# Minibinder interface with a bacterial 4-vinyl reductase (4VR) domain-containing protein

Target sequence: MDIDWRKEYTRDGYRVSLAGSPIIMHCHHFNINLQTMAEETLGMEGANLMVCAAERASANGFRIILERYPQIRTVKSKIELAETLHQICGLGLLNFRQVGSRRSRVESLSSHHVTGWLAKHGRRFTPGCHFTRGWIAGILSVLYEREYEVEETACKLVKGKVCKFVATERNHGD

Starting binder sequence: HRFLERQEGESDEEREARLGRWAKFAFRIADRFGDQFGMPDPPEDITAEEAFDLIDNFLRVAFNGEDPADFFN

Here is the predicted structure of the unmutated complex.
């Protein structure tokens, strides 16, 4: 992958862009504080809101960067781009272990959300990486032009050493 | 707004309480992040639909880098 990320960072006054998408830079606490408030106020709907917002963000950004780099054509190279984009944005490490239009498996050894949540709140009893769930869904939606539901099947916020995600095509939503 | 639709088995009272929490969340976002993102204070009588729209516009600014002037004018 031959992207000059320093050149892809541009600004026009107060407006900042990365690889053609406008962005806002936040300290690492922003996502944790927002999800905390969303879950406290809205419960499960707050978690779902975080998923939806992240999905929109990654889908928009991924679509734009793929248009800027049409030489990136294979599923493998597009996934490598997505993994790199996640890191460049400071979101953490993603490893797409299996990628398919009906089902994908993704792991994260380390994420900004896990680090920040543990520092602020400690462990929790249920998986909490909802921004990451949405981010994965957005990438896959652009890759395959379908909708995805992403479940976190193992979460470092609960126990263990890796977050694991399973994405399945949302073709049976009632 | 799919978040505002009645959930399976939800009573009228449960739905009104859930919709009220969306208004509460809009106030909390405005209080915590409003100045930072140029978000206006919600009106005291904000409806759940208005609250969701305000929250969604905030998320477009915060996560997508969209211009606050285009959403909060």
């Amino acid at each position: 992958m031959d992207i000059d990320w320093r050149k892809e960072y541009t600004r026009d006054g107060y407006r900042v862009s990365l690889a053609g998408s406008p962005i806002i830079m936040h300290c690492h606490h922003f996502n944790i504080n927002l999800q905390t408030m969303a879950e406290e106020t809205l419960g499960m709907e707050g978690a779902n809101l975080m998923v939806c917002a992240a999905e929109r963000a990654s889908a928009n950004g991924f679509r734009i960067i793929l248009e800027r780099y049409p030489q990136i054509r294979t599923v493998k190279s597009k996934i490598e781009l997505a993994e790199t984009l996640h890191q460049i944005c400071g979101l953490g490490l993603l490893n797409f272990r299996q990628v398919g239009s009906r089902r994908s498996r993704v792991e994260s050894l380390s994420s900004h959300h896990v680090t920040g949540w543990l520092a602020k709140h400690g462990r929790r009893f249920t998986p909490g990486c909802h921004f990451t769930r949405g981010w994965i869904a957005g990438i896959l939606s652009v890759l395959y032009e379908r909708e995805y539901e992403v479940e976190e099947t193992a979460c470092k916020l609960v126990k263990g050493k890796v977050c694991k995600f399973v994405a399945t095509e949302r073709n049976h939503g009632d | 707004h799919r978040f505002l639709e009645r959930q399976e088995g939800e009573s009228d009272e449960e739905r009104e309480a859930r919709l009220g929490r969306w208004a509460k969340f809009a106030f909390r976002i405005a209080d915590r992040f409003g100045d930072q993102f140029g978000m206006p204070d919600p009106p005291e009588d904000i409806t759940a639909e208005e609250a969701f729209d305000l929250i969604d516009n905030f998320l477009r600014v915060a996560f997508n880098g969209e211009d606050p002037a285009d959403f909060f004018n």

All structures and binding outcomes described here are predictions drawn from computed models of the interface, and none is measured.

## Aromatic contacts of the binder

The first candidate, bearing F63P and D67N, is predicted to stick to the target far worse than the starting design, which serves as the initial baseline. Binder Phe63, in helix 2, lies among target Phe30, Leu34, Met50, Ala53 and Phe131, while binder Asp67 forms a salt bridge with target Arg15. The candidate cannot be placed reliably on the target. Proline probably empties a hydrophobic pocket and strains the helix, although the lost charge may also contribute.

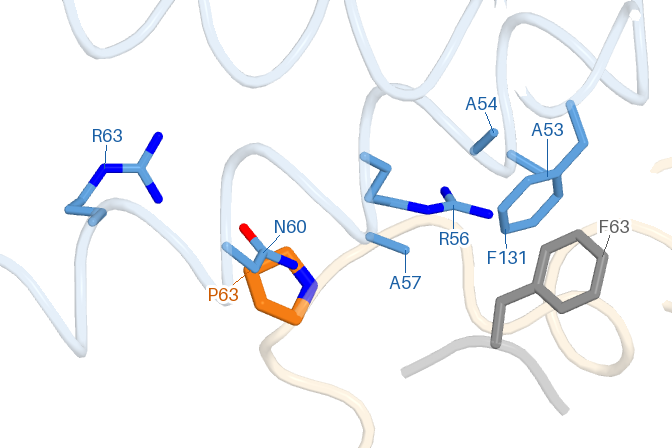
F63P overlaid on the baseline pose near target Ala53 and Phe131, with the old side chain gray, the new one orange and target residues blue. These views use one predicted model apiece and draw its polar contacts as dashes; a bond that most other predictions lack is treated as absent in the text.

In the F3H and F37Q variant, predicted recognition of the target is far poorer than in the baseline. Binder Phe3 reaches from a loop to target Asn48, Leu49 and Cys52, and binder Phe37, in helix 1, covers target Ile24, His26 and Phe30. No dependable bound arrangement emerges after the changes. Both substitute a more polar group for a phenyl ring, so either could weaken the packing.

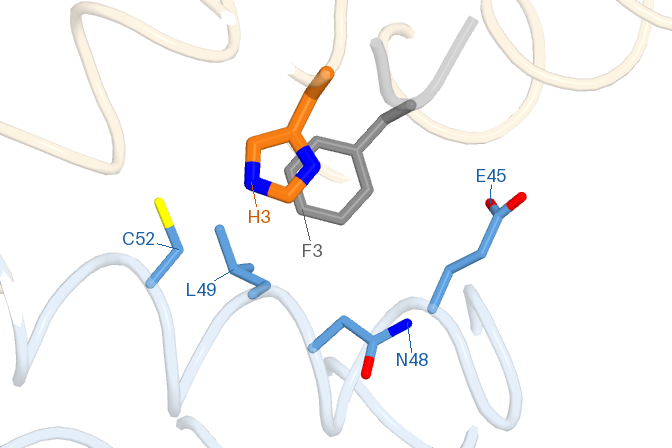
F3H beside target Asn48, Leu49 and Cys52.

The F33Y and F37Y variant is expected to associate with the target about as readily as the baseline. Binder residue 33 keeps its contact with target Phe30 but loses Met37. Binder Tyr37 preserves the earlier packing and adds a hydrogen bond to target His26. Both sites appear to accept a hydroxyl on the ring, without evident benefit.

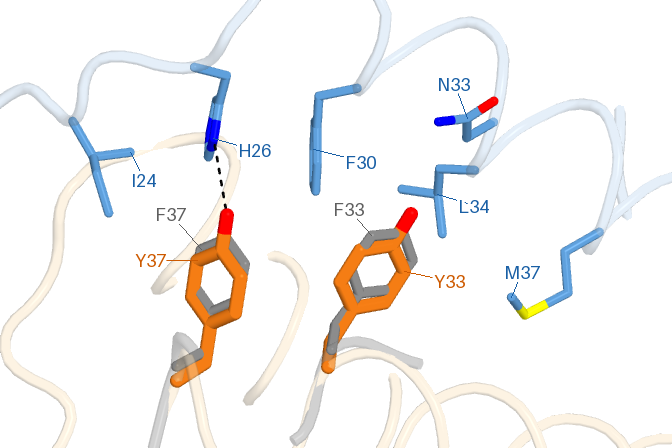
F33Y and F37Y near target His26, Phe30 and Met37.

When introduced together, Q7Y and F25V severely impair predicted binding. Binder Gln7 originally hydrogen-bonds to target Glu45, and binder Phe25 projects from helix 1 into a patch formed by target Met37, Ala38, Thr41, Leu42 and Leu49. The new complex is too uncertain to inspect. Valine is plausibly too short to fill that patch, but its effect cannot be separated from that of Q7Y.

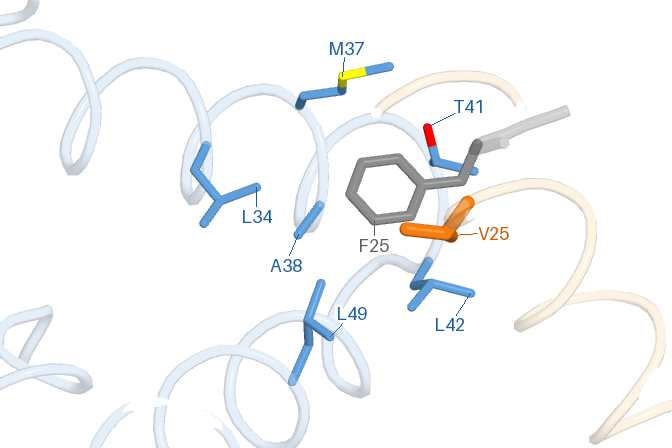
F25V among target Met37, Ala38, Thr41, Leu42 and Leu49.

## Helix 2 opposite target Arg56

The binder bearing D56W, R60K and N64G is modelled to hold the target about as well as the baseline. Binder Asp56 forms a salt bridge with target Arg56, whereas the tryptophan spreads across target Leu49, Cys52, Ala53 and Arg56. Binder Lys60 still places a positive charge near that arginine. Binder Gly64 only grazes the surface, but the neighboring Gly65 gains a backbone hydrogen bond to target Pro22. The new contacts may offset the lost salt bridge and some lost packing by binder Phe37 and Phe63.

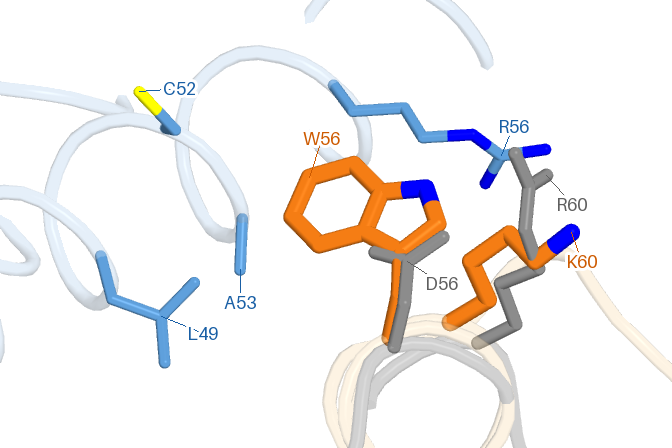
D56W and R60K opposite target Leu49, Cys52, Ala53 and Arg56.

With R21H and D56H, computed recognition is much poorer than in the baseline. Binder His21 settles against target Thr41, which the arginine only brushed. Binder His56 gives up the salt bridge to target Arg56 and finds no lasting partner. Taken with the tryptophan result, this suggests that position 56 needs either charge pairing or substitute packing, although R21H may share responsibility.

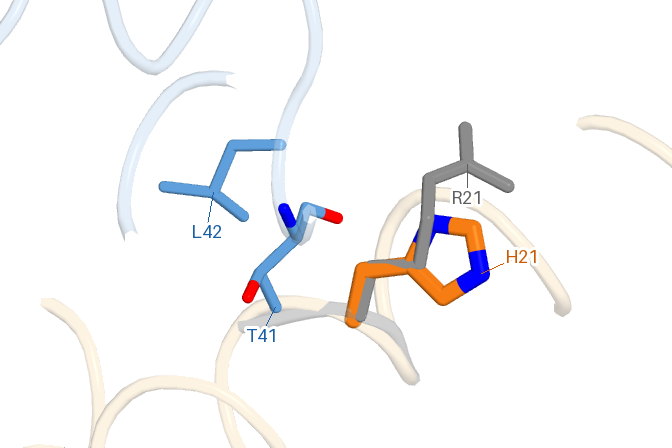
R21H beside target Thr41 and Leu42.

## Around target His26 and Phe30

The K24E and A62V variant is predicted to associate more readily than the baseline, and both changes are carried forward. Binder residue 24 rests on target Thr41 before and after. Binder Val62 stays against target Phe30, although this model lacks the backbone hydrogen bond that alanine made to target His26. Binder Phe63 gains a contact with target Asn31. The larger valine may fit the aromatic surface more snugly, but neither change is tested alone.

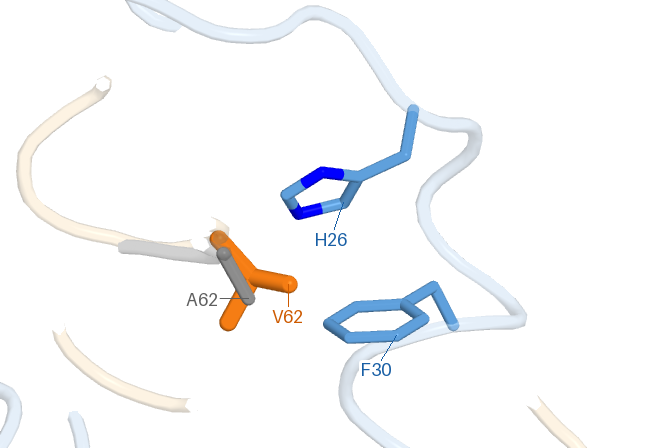
A62V beside target His26 and Phe30.

Added to this new baseline, R32E, F37Y and N64D have little effect on predicted binding. Binder residue 32 retains target Met37 but loses Asn33, and binder Tyr37 hydrogen-bonds to target His26 while leaving Ile24. Binder Asn64 only skims the target, whereas Asp64 forms a salt bridge with target Arg56 and touches Ala57. These polar bonds may do little more than repay the cost of displacing water.

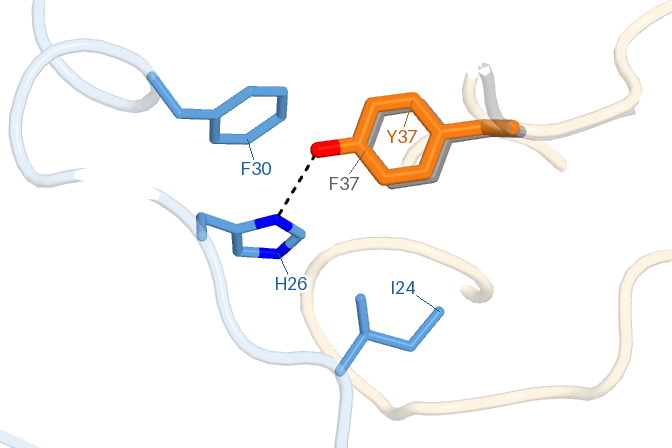
F37Y near target Ile24, His26 and Phe30.

## Helix 1 and the interface margins

The binder bearing F25M and R28F is expected to stick less well than the baseline. Binder Met25 keeps most of the phenylalanine's partners but misses target Leu49. Binder Arg28 lies along target Met37, forms a salt bridge with Glu40 and hydrogen-bonds to Thr41, whereas Phe28 offers only packing. Binder Glu24 also loses touch with target Thr41. Hydrophobic bulk may be a poor substitute for polar bonds here, and losing the ring at position 25 may add to the cost.

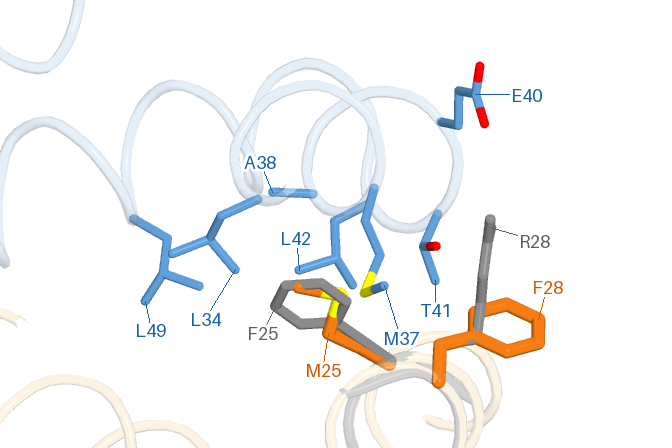
F25M and R28F facing target Met37, Glu40, Thr41 and Leu49.

In the F25I, R28N and R60Q variant, modelled recognition falls far below the baseline. Binder Ile25 likewise misses target Leu49, and the short Asn28 retains only target Met37. Binder Trp22 also loses target Glu45. Binder Gln60 still lies against target Arg56 and removes a repulsive charge, but any benefit appears to be outweighed by the losses along helix 1.

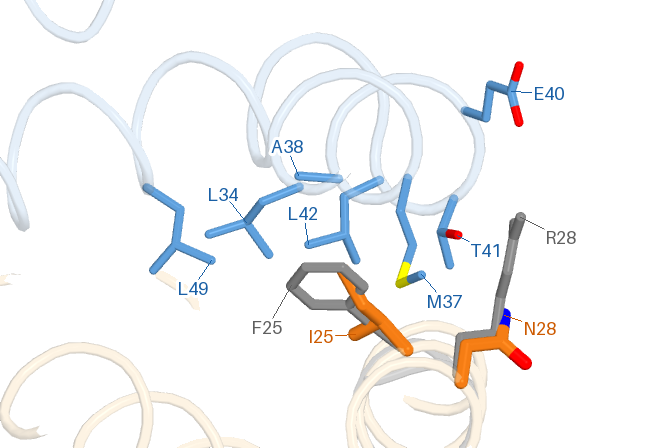
F25I and R28N facing target Met37, Glu40, Thr41 and Leu49.

The A23R, N64G and P68F variant is computed to associate about as readily as the baseline. Binder positions 23 and 68 make no persistent contact in either form, and position 64 stays marginal, with glycine just brushing target Pro22. The outcome is consistent with these peripheral locations.

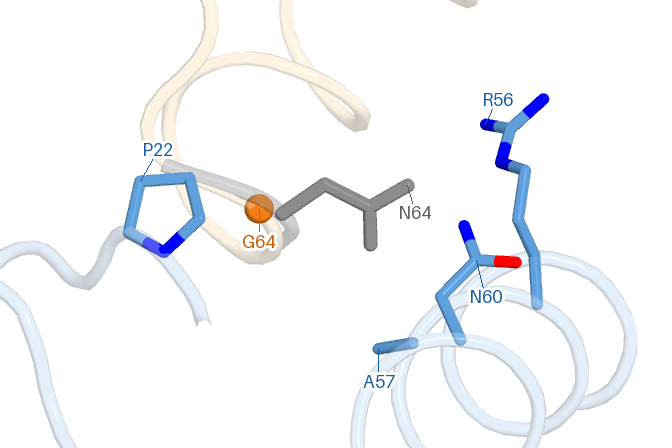
N64G near target Pro22, Arg56, Ala57 and Asn60.

Introducing W22N and R28W greatly impairs predicted binding. In the baseline, binder Trp22 covers target Leu42, Glu45 and Leu49 and hydrogen-bonds to that glutamate, while binder Arg28 bonds to target Glu40 and Thr41. The candidate has no trustworthy placement. Asparagine probably cannot replace the broad indole surface, and tryptophan cannot supply arginine's charge, so both changes are plausible causes.

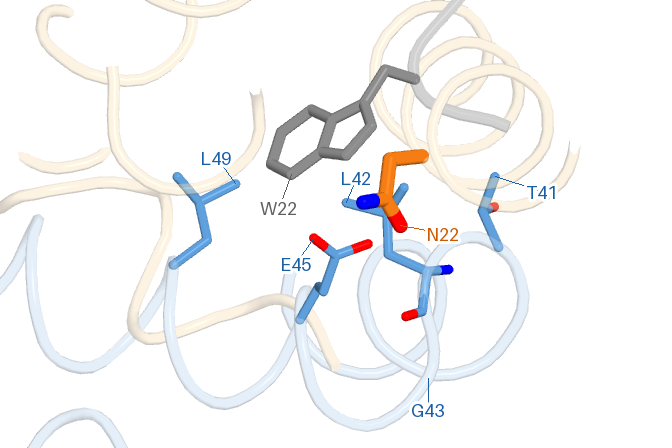
W22N overlaid on the baseline pose near target Leu42, Glu45 and Leu49.

The binder bearing E5R, R15Y and F71A is predicted to grip the target better than the baseline, and it becomes the new baseline. These binder positions lie in a loop, helix 1 and helix 3, respectively, and none engages the target consistently before or after. Binder Phe3 gains a contact with target Glu45, but the contacts do not otherwise explain the improvement.

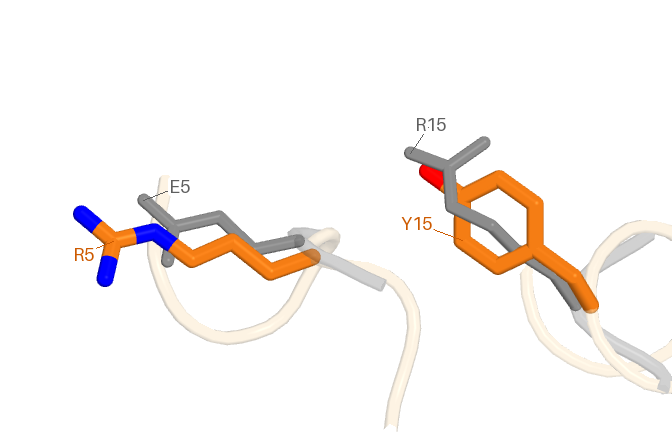
E5R and R15Y on the binder, with no target residue near enough to draw.

## Binder position 64 and the surrounding interface

In the I29L, F33Y and N64D variant, expected recognition roughly equals that of the baseline. Binder residue 29 shifts from target Leu34 to Met37, and binder Phe58 also loses target Leu34. Binder Tyr33 stays on target Phe30, while Asp64 again pairs with target Arg56. These differences may be individually small or may cancel.

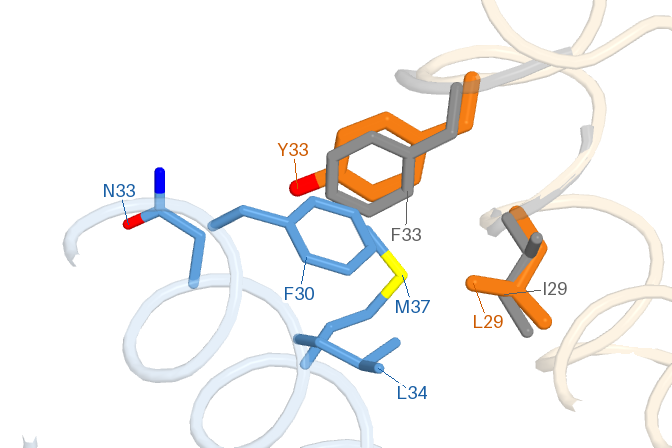
I29L and F33Y near target Phe30, Leu34 and Met37.

The L59G, N64D and D67N variant is predicted to associate far less readily than the baseline. Binder Leu59 sits against target Leu49 and Ala53, and glycine loses both contacts while possibly loosening helix 2. Binder Asn67 forfeits the salt bridge to target Arg15, and the bridge from binder Asp64 to target Arg56 does not compensate. Because N64D is tolerated in other candidates, L59G, D67N or both probably account for the decline.

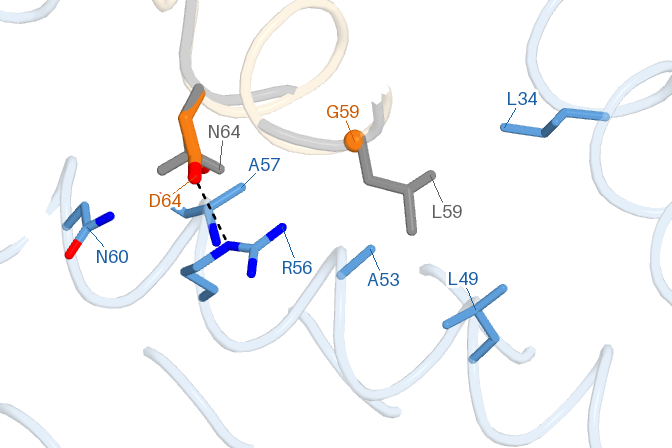
L59G and N64D opposite target Leu49, Ala53, Arg56 and Ala57.

When placed in the baseline, Q7R, G20A and N64D leave computed binding essentially unchanged. Binder Arg7 turns a glancing contact with target Glu45 into a salt bridge, binder Asp64 pairs with target Arg56, and binder position 20 remains uninvolved. The extra charge pairs bring no net gain. Binder Phe25 loses target Leu49 here, suggesting that this contact alone does not explain the earlier results at position 25.

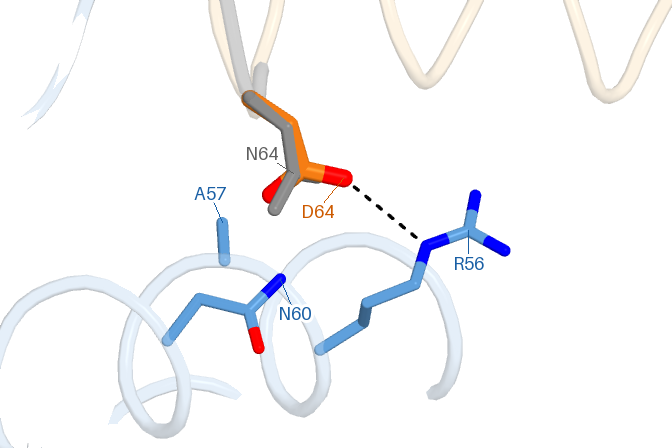
N64D beside target Arg56, Ala57 and Asn60.

The binder bearing F33Y and N64D is modelled to stick about as well as the baseline. The ring at binder position 33 remains on target Phe30, and Asp64 engages target Arg56 and Ala57. Meanwhile, binder Phe3 loses target Glu45 and binder Arg32 loses target Asn33. Both changes again appear tolerated without being useful.

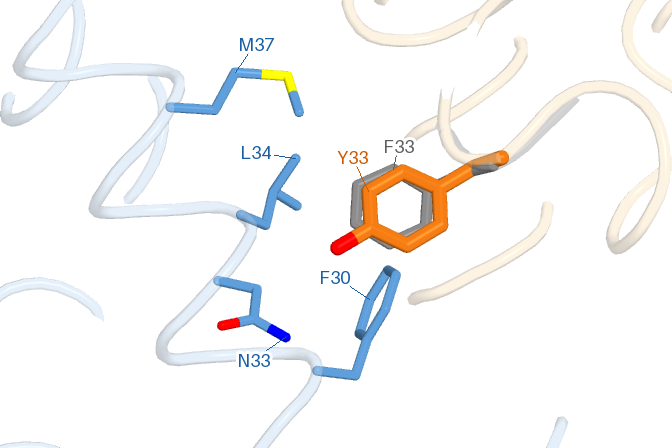
F33Y near target Phe30, Asn33, Leu34 and Met37.

## The interface as a whole

The best design by prediction comes from the E5R, R15Y and F71A candidate, which also inherits K24E and A62V. It is expected to bind better than the starting design, and its interface is modelled with confidence.

Final binder sequence: HRFLRRQEGESDEEYEARLGRWAEFAFRIADRFGDQFGMPDPPEDITAEEAFDLIDNFLRVVFNGEDPADAFN

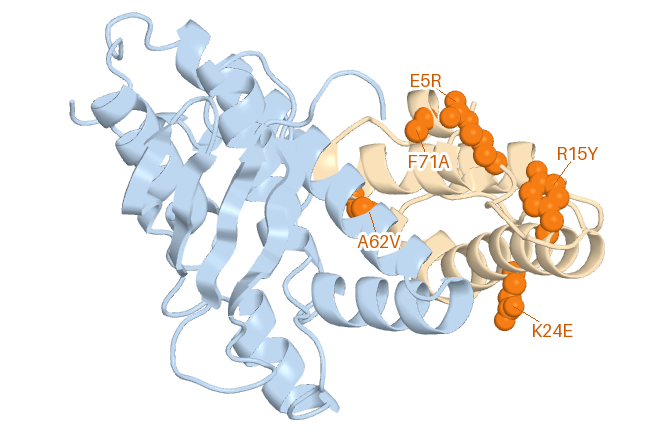
The whole final complex, with the target pale blue, the binder pale orange and side chains that differ from the start as orange spheres.

The predictions favor large hydrophobic side chains over two adjoining target surfaces. Binder Phe3, Trp22, Phe25 and Leu59 surround target Leu49, while binder Phe33, Phe37, Phe58, Val62 and Phe63 gather around target Phe30. Tyrosine is tolerated at binder positions 33 and 37, and valine at 62 accompanies a predicted gain.

Among polar contacts, the predictions favor keeping binder Arg28 against target Glu40 and Thr41, and binder Asp67 against target Arg15. Binder position 56 appears to need a hold on the target, through either an aspartate salt bridge or broad tryptophan packing. Further salt bridges from binder positions 7 and 64 offer no evident advantage.

The changes to avoid are those that shrink the main hydrophobic residues, replace them with small polar groups, put glycine at binder position 59 or proline at 63, or remove the charges at 28 and 67. Because every candidate combines changes, these preferences for individual positions remain inferences.